A nanobody against a Planctomycetes MarR family protein

The surface this nanobody covers is a patchwork of short helices, strands and proline-containing loops, with hydrophobic side chains lying among charged ones. It belongs to a MarR family protein from Planctomycetes bacterium Poly30, possibly a single domain of it. The nanobody meets it with all three complementarity-determining regions (CDRs) and part of its framework. Every structure and binding outcome described here is a computational prediction, not a measurement.

Target sequence: MALKPQDLVVCLQLALPDYPEEWTYPELAGRLKLSISESNAATHRASAARLLTSGSGRSEKPRPVRASLLRFLEGGVPFAFYAHPGEMVRGVPTAHWAPPLSEQLVAMPQSLLVWPSAKGKARGQSLRPLYKTVPEAAAESESLYAALALVDALRVGRQRERKLAMSELSKLLESK

Starting binder sequence: EVQLVESGGGLVQAGGSLRLSCVASGITVEDSYLAWYRQPPGNERDWVATILLKHTFYADSVKGRFTVSRDNAKNTLYLQMNSLEPEDTATYYCWDFENRIWGQGTLVTVSS

Predicted complex (target, then binder):
């Protein structure tokens, strides 16, 4: 049994401070454009991987283990969920070409990176989204978009982009 | 071909308001990935605000005071600046991420 890409999407959503601590599986599924059963399965896989608590108190839903999530993002994601740029398409900017990193990295020599999407109009090299529902879920939430784009910078970026992405993810995922 | 022309800068007292305009040609503002940057005298260019699809993003120093918006009929990006402070004194630039084009800038001076 292995962690799946959508399990990381679930972990990110639950770790964002603007997402309610009291949540239900139907609400999470609707938010992430997943089925209710997949949202439930994703939390079980993420708990087995120790990215969420197992609900060991019997009265609590799984909660993000922020230290473990940040360690996995930094050391695991670049290898487990790597990505390579593809052909030029239209789509939605991601990775270090999306906020917040794009605002810091103005003088970049490369073409944009985009999730292919009929709703996106930017031209760039394609990057396969972490999971197929990512562009739709990201359109609903600025904080989730930022988190998913930062993860893509870990998936495709070089050392500098990865370091910047980790710094921004640490700030974004603070539980305050 | 692609051009961005900023205007609307000037001298304003602290607490005042200004609206900057960035008129685009060669691109459609509605479909574009655009931002405002500013360069204070003697300093590096700093990010101010970004508009991308229906999302807007702001630097912490301007949140709640500045608003970025589009006027698609005029093919223009706006920056509404309220509650201006002397620290907002800078040349303000419009930036197109896709074409990597700056405008020539418009100077904003905020006096105390």
């Amino acid at each position: 049994m292995a962690l799946k890409p959508q399990d990381l999407v679930v972990c990110l959503q639950l770790a964002l401070p603007d997402y309610p601590e009291e949540w239900t599986y139907p609400e999470l599924a609707g938010r992430l454009k997943l089925s209710i059963s997949e949202s439930n399965a994703a939390t079980h896989r993420a708990s087995a991987a120790r990215l969420l608590t197992s609900g060991s108190g019997r009265s609590e839903k799984p909660r993000p283990v922020r230290a473990s999530l940040l360690r996995f993002l930094e050391g695991g994601v670049p290898f487990a969920f790597y990505a390579h740029p593809g052909e030029m398409v239209r789509g939605v900017p991601t990775a270090h070409w999306a906020p917040p990193l794009s605002e810091q990295l103005v003088a970049m020599p490369q073409s944009l990176l985009v999730w292919p999407s009929a709703k996106g109009k930017a031209r760039g090299q394609s990057l396969r989204p972490l999971y197929k529902t990512v562009p739709e879920a990201a359109a609903e939430s600025e904080s989730l978009y930022a988190a998913l784009a930062l993860v893509d910078a870990l998936r495709v970026g070089r050392q500098r982009e990865r370091k910047l992405a980790m710094s921004e993810l640490s700030k974004l995922l603070e539980s305050k | 071909e692609v051009q961005l022309v900023e205007s609307g800068g000037g001298l304003v007292q602290a607490g005042g308001s200004l609206r900057l305009s960035c008129v685009a040609s060669g691109i459609t503002v509605e479909d574009s990935y655009l931002a405002w940057y500013r360069q204070p005298p003697g300093n590096e260019r700093d990010w101010v605000a970004t508009i991308l699809l229906k999302h807007t993003f702001y630097a912490d120093s301007v949140k709640g005071r500045f608003t970025v918006s589009r006027d698609n009929a005029k093919n223009t990006l706006y920056l509404q600046m309220n509650s201006l402070e002397p620290e907002d004194t800078a040349t303000y630039y419009c930036w197109d991420f896709e074409n990597r084009i700056w405008g020539q800038g418009t100077l904003v001076t905020v006096s105390s």

Residues are numbered sequentially along each chain, not by an antibody scheme. Mutations are always in the binder, and each variant is built on the running best and compared with it.

The first variant is p.Asp31Gly in CDR1, where the aspartate rests against target Lys121 and forms a salt bridge with it. Binding rises sharply, per the model, and this becomes the running best. Gly31 only grazes the lysine, but binder Thr28 gains a backbone hydrogen bond to it, while binder Tyr33 and Leu53 pick up target Pro99 and Ala139, respectively. Glycine's flexibility may let the loop settle differently, and the salt bridge appears dispensable.

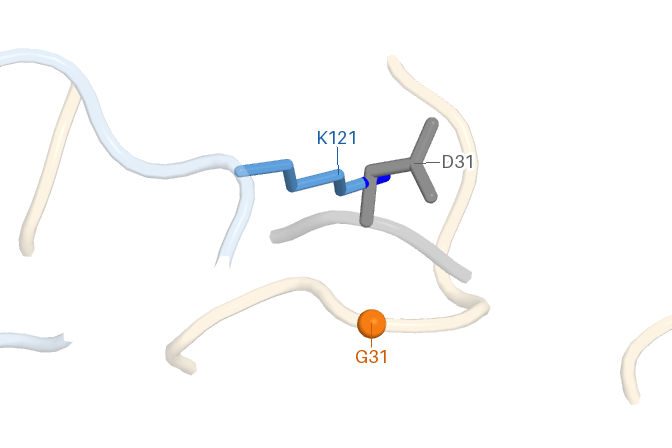
Binder p.Asp31Gly beside target Lys121, with the old side chain in gray, the new one in orange and target residues in blue. In every panel, a dashed line is a polar contact in that particular model; the text goes by what most predictions agree on, which may be fewer bonds.

In CDR2, p.Leu53Val shortens a leucine that lies against target Val92, Ala139 and Tyr145. With this mutation, predicted binding comes out far weaker than for the running best. The model finds no reliable placement for the binder, so there are no new contacts to read. Valine, shorter and branched at its beta carbon, may be unable to span this hydrophobic patch.

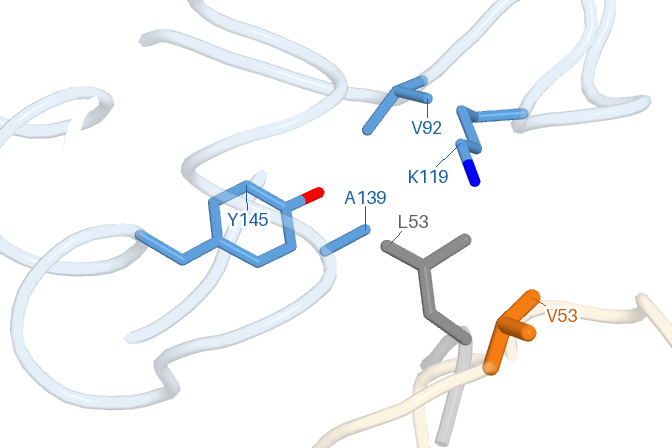
Binder p.Leu53Val, overlaid on the earlier design's pose, with target Val92, Lys119, Ala139 and Tyr145.

The mutation p.Glu98Thr replaces a CDR3 glutamate that touches target Leu112 and Ala122 and hydrogen-bonds to the backbone of target Arg123. In this model, it appears to leave the binder much worse at binding. Threonine only brushes those residues, and the bond from binder Thr28 to target Lys121 disappears. Although polar, threonine is probably too short to reach the backbone that glutamate holds.

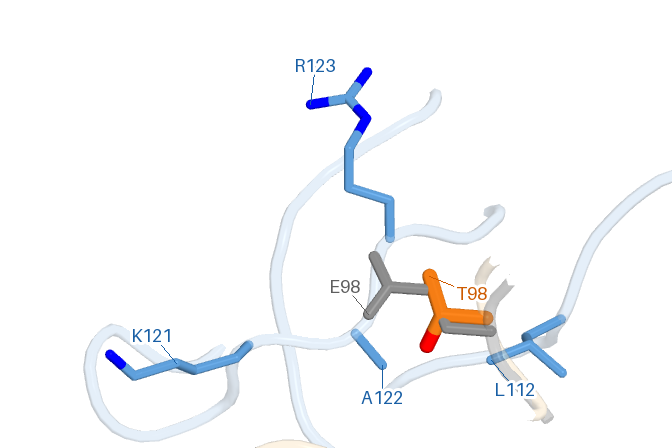
Binder p.Glu98Thr with target Leu112, Lys121, Ala122 and Arg123.

With p.Thr50Trp, a large ring system replaces a small CDR2 residue that hydrogen-bonds to target Glu103. The variant is predicted to underperform the running best by a wide margin. Its docked position is too uncertain to interpret. Tryptophan removes the hydroxyl and probably crowds a spot where the proteins already sit close.

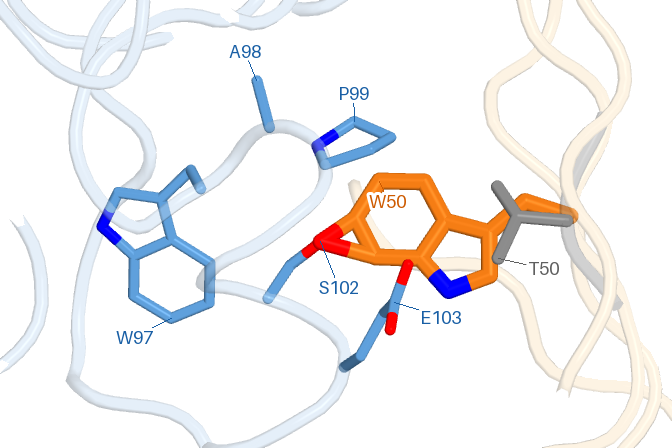
Binder p.Thr50Trp with target Trp97, Ala98, Pro99, Ser102 and Glu103.

Also in CDR2, p.Phe57Ser removes an aromatic ring that rests on target Pro99. Introduced into the running best, it produces a large loss in predicted binding. No dependable complex emerges. Aromatic faces stack well on proline, and a small polar serine presumably leaves that surface uncovered.

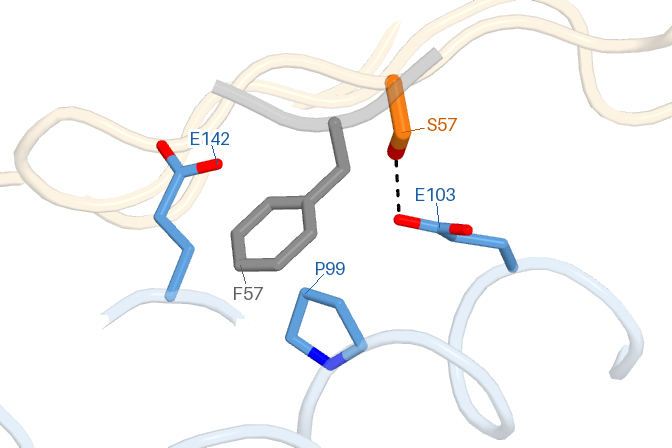
Binder p.Phe57Ser with target Pro99, Glu103 and Glu142.

The CDR3 mutation p.Arg100Lys exchanges one positive residue for another, where arginine touches target Pro109 and hydrogen-bonds to the backbone of target Met108. The predicted call is that it enhances binding, and it joins Gly31 in the running best. Lysine keeps the proline contact and bonds to the backbone of target Gln110 instead. Its compact amine may fit this loop more easily than the broad guanidinium group does, though the contacts alone do not settle the reason.

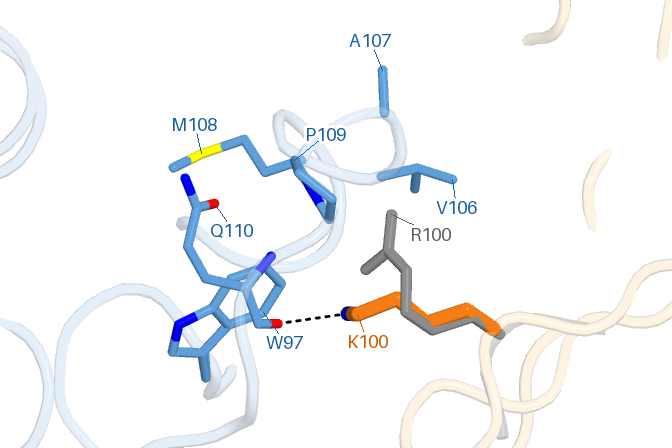
Binder p.Arg100Lys with target Trp97, Val106, Ala107, Met108, Pro109 and Gln110.

The variant p.Leu53Ile puts an isomer in place of the CDR2 leucine, which now contacts target Val92 and Ala139. Binding drops steeply, per the model, which cannot place the binder with confidence. Isoleucine matches leucine in size, so lost bulk cannot explain both substitutions here. It shares beta branching with valine, which suggests that the position is sensitive to shape near the backbone.

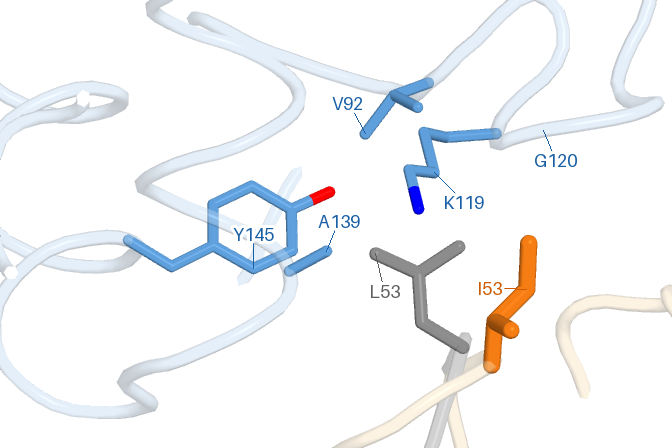
Binder p.Leu53Ile, overlaid on the earlier design's pose, with target Val92, Lys119, Gly120, Ala139 and Tyr145.

In CDR2, p.His55Val replaces a histidine that hydrogen-bonds to the backbone of target Ala138 and Ala139 and nestles against target Ala139, Ser141, Glu142 and Tyr145. With valine, predicted binding comes out weaker than for the running best. Most of the packing survives, and binder Phe57 gains contact with Glu142 and Tyr145. However, the histidine's hydrogen bonds vanish, as do the backbone bonds from binder Thr56 to target Glu142 and binder Thr28 to target Lys121. This helical region seems to need a polar partner as well as cover.

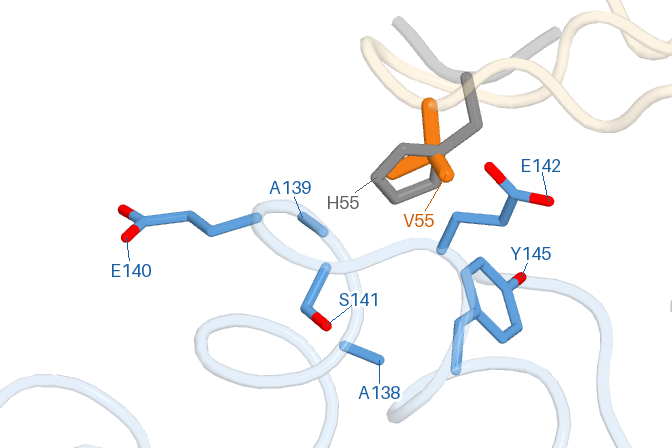
Binder p.His55Val with target Ala138, Ala139, Glu140, Ser141, Glu142 and Tyr145.

The mutation p.Tyr33Lys alters a CDR1 tyrosine that sits against target Pro93, Trp97 and Pro99 and hydrogen-bonds to the Trp97 backbone and to target Ser102. In this model, it appears to leave the binder far worse at binding. No trustworthy arrangement of the chains is found. A flexible, charged lysine is probably a poor substitute for a flat ring with a well-placed hydroxyl among these mostly nonpolar residues.

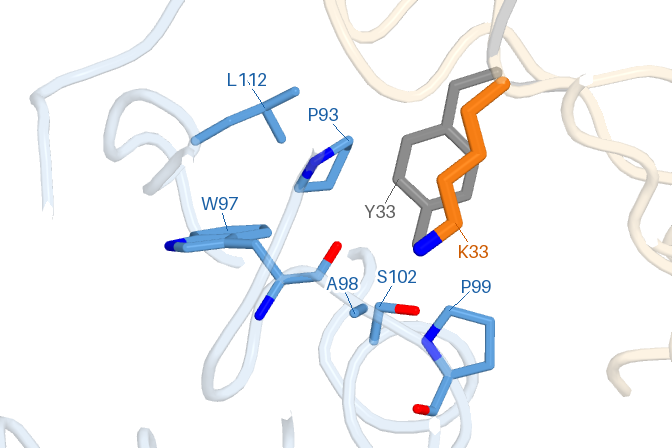
Binder p.Tyr33Lys, overlaid on the earlier design's pose, with target Pro93, Trp97, Ala98, Pro99, Ser102 and Leu112.

With p.Glu98Ile, the CDR3 glutamate becomes hydrophobic. In the running best it forms a salt bridge with target Arg90, touches target Ala122 and Arg123, and bonds to the Arg123 backbone. The variant is predicted to fall far short of the running best. Isoleucine retains only Ala122, and binder Thr28 loses its bond to target Lys121. New contacts elsewhere, including binder Lys100 to the target Met108 backbone, apparently cannot make up for the missing carboxylate.

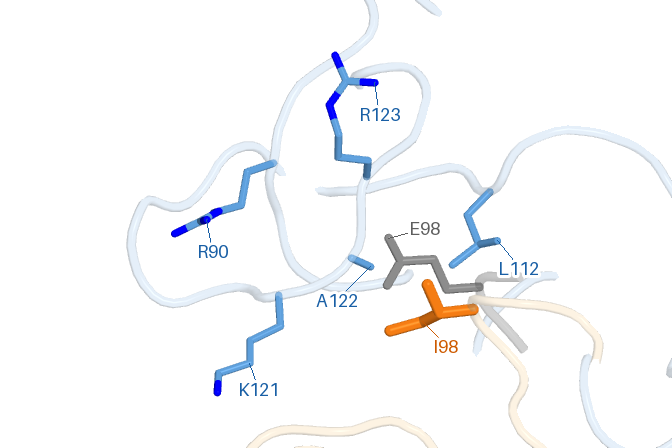
Binder p.Glu98Ile with target Arg90, Leu112, Lys121, Ala122 and Arg123.

The variant p.Glu98Leu puts a differently branched side chain in place of the same glutamate, the partner of target Arg90 and Arg123. Introduced into the running best, it produces a large loss in computed binding. Leucine leans on target Lys121 and Ala122 but makes neither polar interaction, and binder Lys100 loses its bond to target Gln110. Since leucine fares like isoleucine, the lost polar chemistry is a likelier cause than branching.

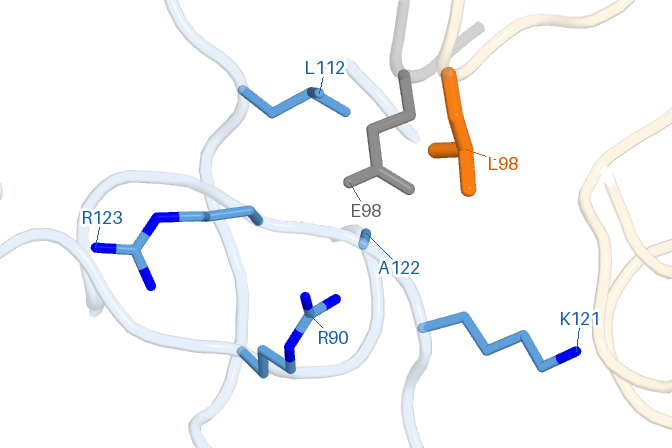
Binder p.Glu98Leu with target Arg90, Leu112, Lys121, Ala122 and Arg123.

One variant combines p.Gly31Asp and p.Ser32Ala in CDR1 with p.Leu52Val in CDR2. Gly31 and Ser32 only skim target Lys121, while Leu52 contacts target Pro93, Pro99 and Tyr145. The predicted call is that the set enhances binding, and all three mutations enter the running best.

Asp31 rests on Lys121 without its original salt bridge, Ala32 has no consistent target contact, and Val52 keeps the leucine's partners. Binder Tyr37 gains packing against target Glu103, and binder Phe57 against target Glu142 and Tyr145, while binder Thr28 and Glu30 lose backbone bonds to Lys121. Closer seating elsewhere may outweigh those losses, but no single mutation can take the credit. The return of aspartate suggests that glycine's earlier advantage either depends on its neighbors or is outweighed here.

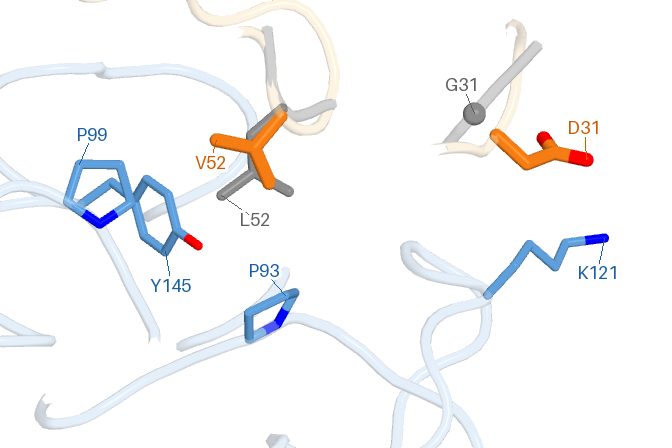
Binder p.Leu52Val and p.Gly31Asp with target Pro93, Pro99, Lys121 and Tyr145.

In CDR3, p.Trp95Ala removes a large ring that covers target Val106. Binding drops, per the model. Alanine makes only glancing contact with target Met108, and framework Tyr37 loses its hold on target Glu103 and Val106, although binder Phe97 gains target Met108 and Pro109. The tryptophan probably supports the neighboring aromatic residues as well as burying the valine.

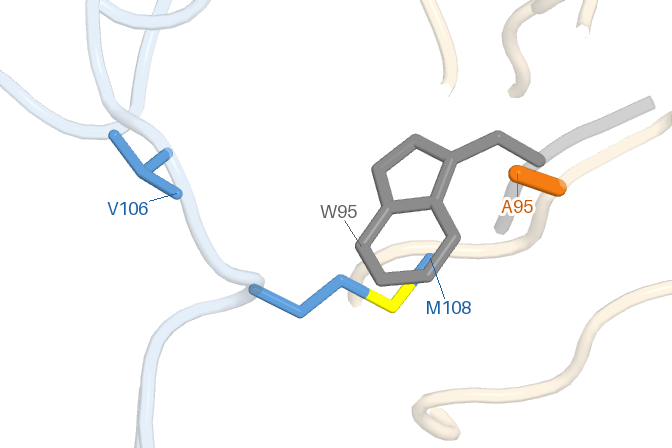
Binder p.Trp95Ala with target Val106 and Met108.

The mutation p.Glu98Tyr places an aromatic ring where glutamate bridges to target Arg90 and bonds to the target Arg123 backbone. With tyrosine, predicted binding comes out weaker than for the running best. The ring spreads over target Pro93, Leu112, Lys121 and Ala122 but makes neither polar link, and binder Val52 loses Pro93 and target Tyr145. The broader packing may explain why the setback is milder than with the earlier replacements, though the background also differs.

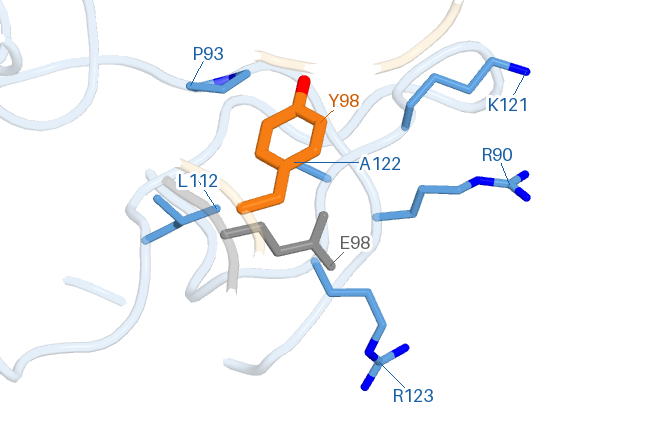
Binder p.Glu98Tyr with target Arg90, Pro93, Leu112, Lys121, Ala122 and Arg123.

The variant p.Glu98Leu is now built on the background containing Asp31, Ala32 and Val52, where the glutamate still engages target Arg90, Ala122 and Arg123. In this model, it appears to leave the binder much worse at binding. Leucine touches only Ala122, and binder Tyr33, Tyr37 and Val52 each shed a contact. The agreement across backgrounds supports a specific role for the carboxylate.

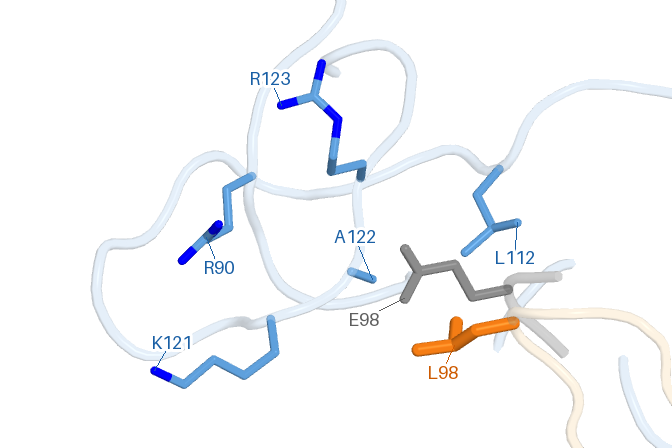
Binder p.Glu98Leu with target Arg90, Leu112, Lys121, Ala122 and Arg123.

With p.Tyr33His, a smaller ring replaces the CDR1 tyrosine, which now contacts target Pro93, Trp97, Pro99 and Leu112 and hydrogen-bonds to Trp97 and target Ser102. The variant is predicted to underperform the running best. Histidine only grazes the site and makes neither hydrogen bond, and binder Thr56 loses its backbone bond to target Glu142. A ring seems better tolerated than lysine, but this one probably lacks tyrosine's reach.

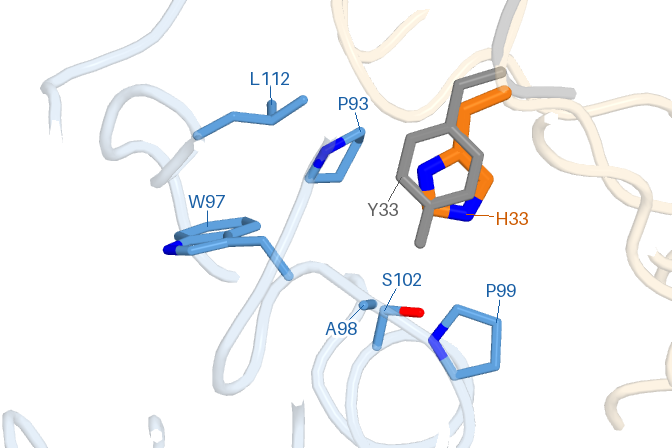
Binder p.Tyr33His with target Pro93, Trp97, Ala98, Pro99, Ser102 and Leu112.

The best design overall comes from the three-mutation variant and differs from the start by p.Ser32Ala, p.Leu52Val and p.Arg100Lys. It is predicted to bind far better than the starting nanobody, with a confidently modeled interface.

Final binder sequence: EVQLVESGGGLVQAGGSLRLSCVASGITVEDAYLAWYRQPPGNERDWVATIVLKHTFYADSVKGRFTVSRDNAKNTLYLQMNSLEPEDTATYYCWDFENKIWGQGTLVTVSS

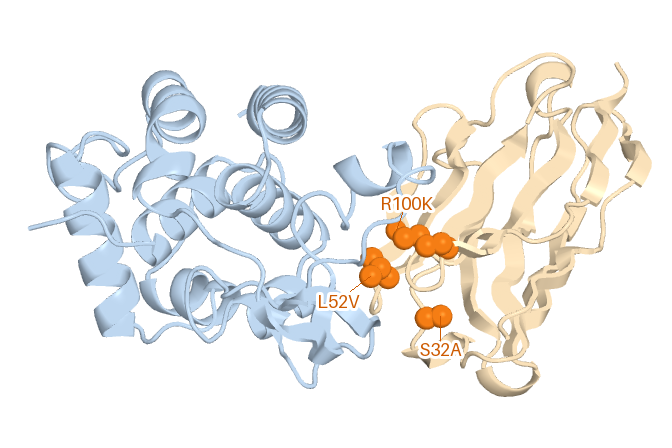
The final complex, with the target in pale blue, the binder in pale orange and side chains that differ from the start as orange spheres.

Against this target, the predictions favor large aromatic residues over the nonpolar surface: binder Tyr33 against target Pro93, Trp97 and Pro99, with its hydroxyl free to hydrogen-bond, binder Phe57 on Pro99, and binder Trp95 on target Val106. Framework Tyr37, Trp47 and Trp102 add cover around target Glu103 and Val106, although they are never varied. Binder position 53 favors leucine beside target Val92 and Ala139, while position 52 accepts valine, at least alongside Asp31 and Ala32.

The predictions also favor polar side chains that reach the target's backbone: binder His55 at Ala138 and Ala139, binder Lys100 at Gln110, and binder Glu98 at Arg123, where it also pairs with target Arg90. A salt bridge to target Lys121 appears optional. The changes to avoid, on these predictions, are uncharged replacements for Glu98, beta branching at position 53, tryptophan's bulk at position 50, loss of hydrogen bonding at position 55, and smaller or nonaromatic side chains at positions 33, 57 and 95.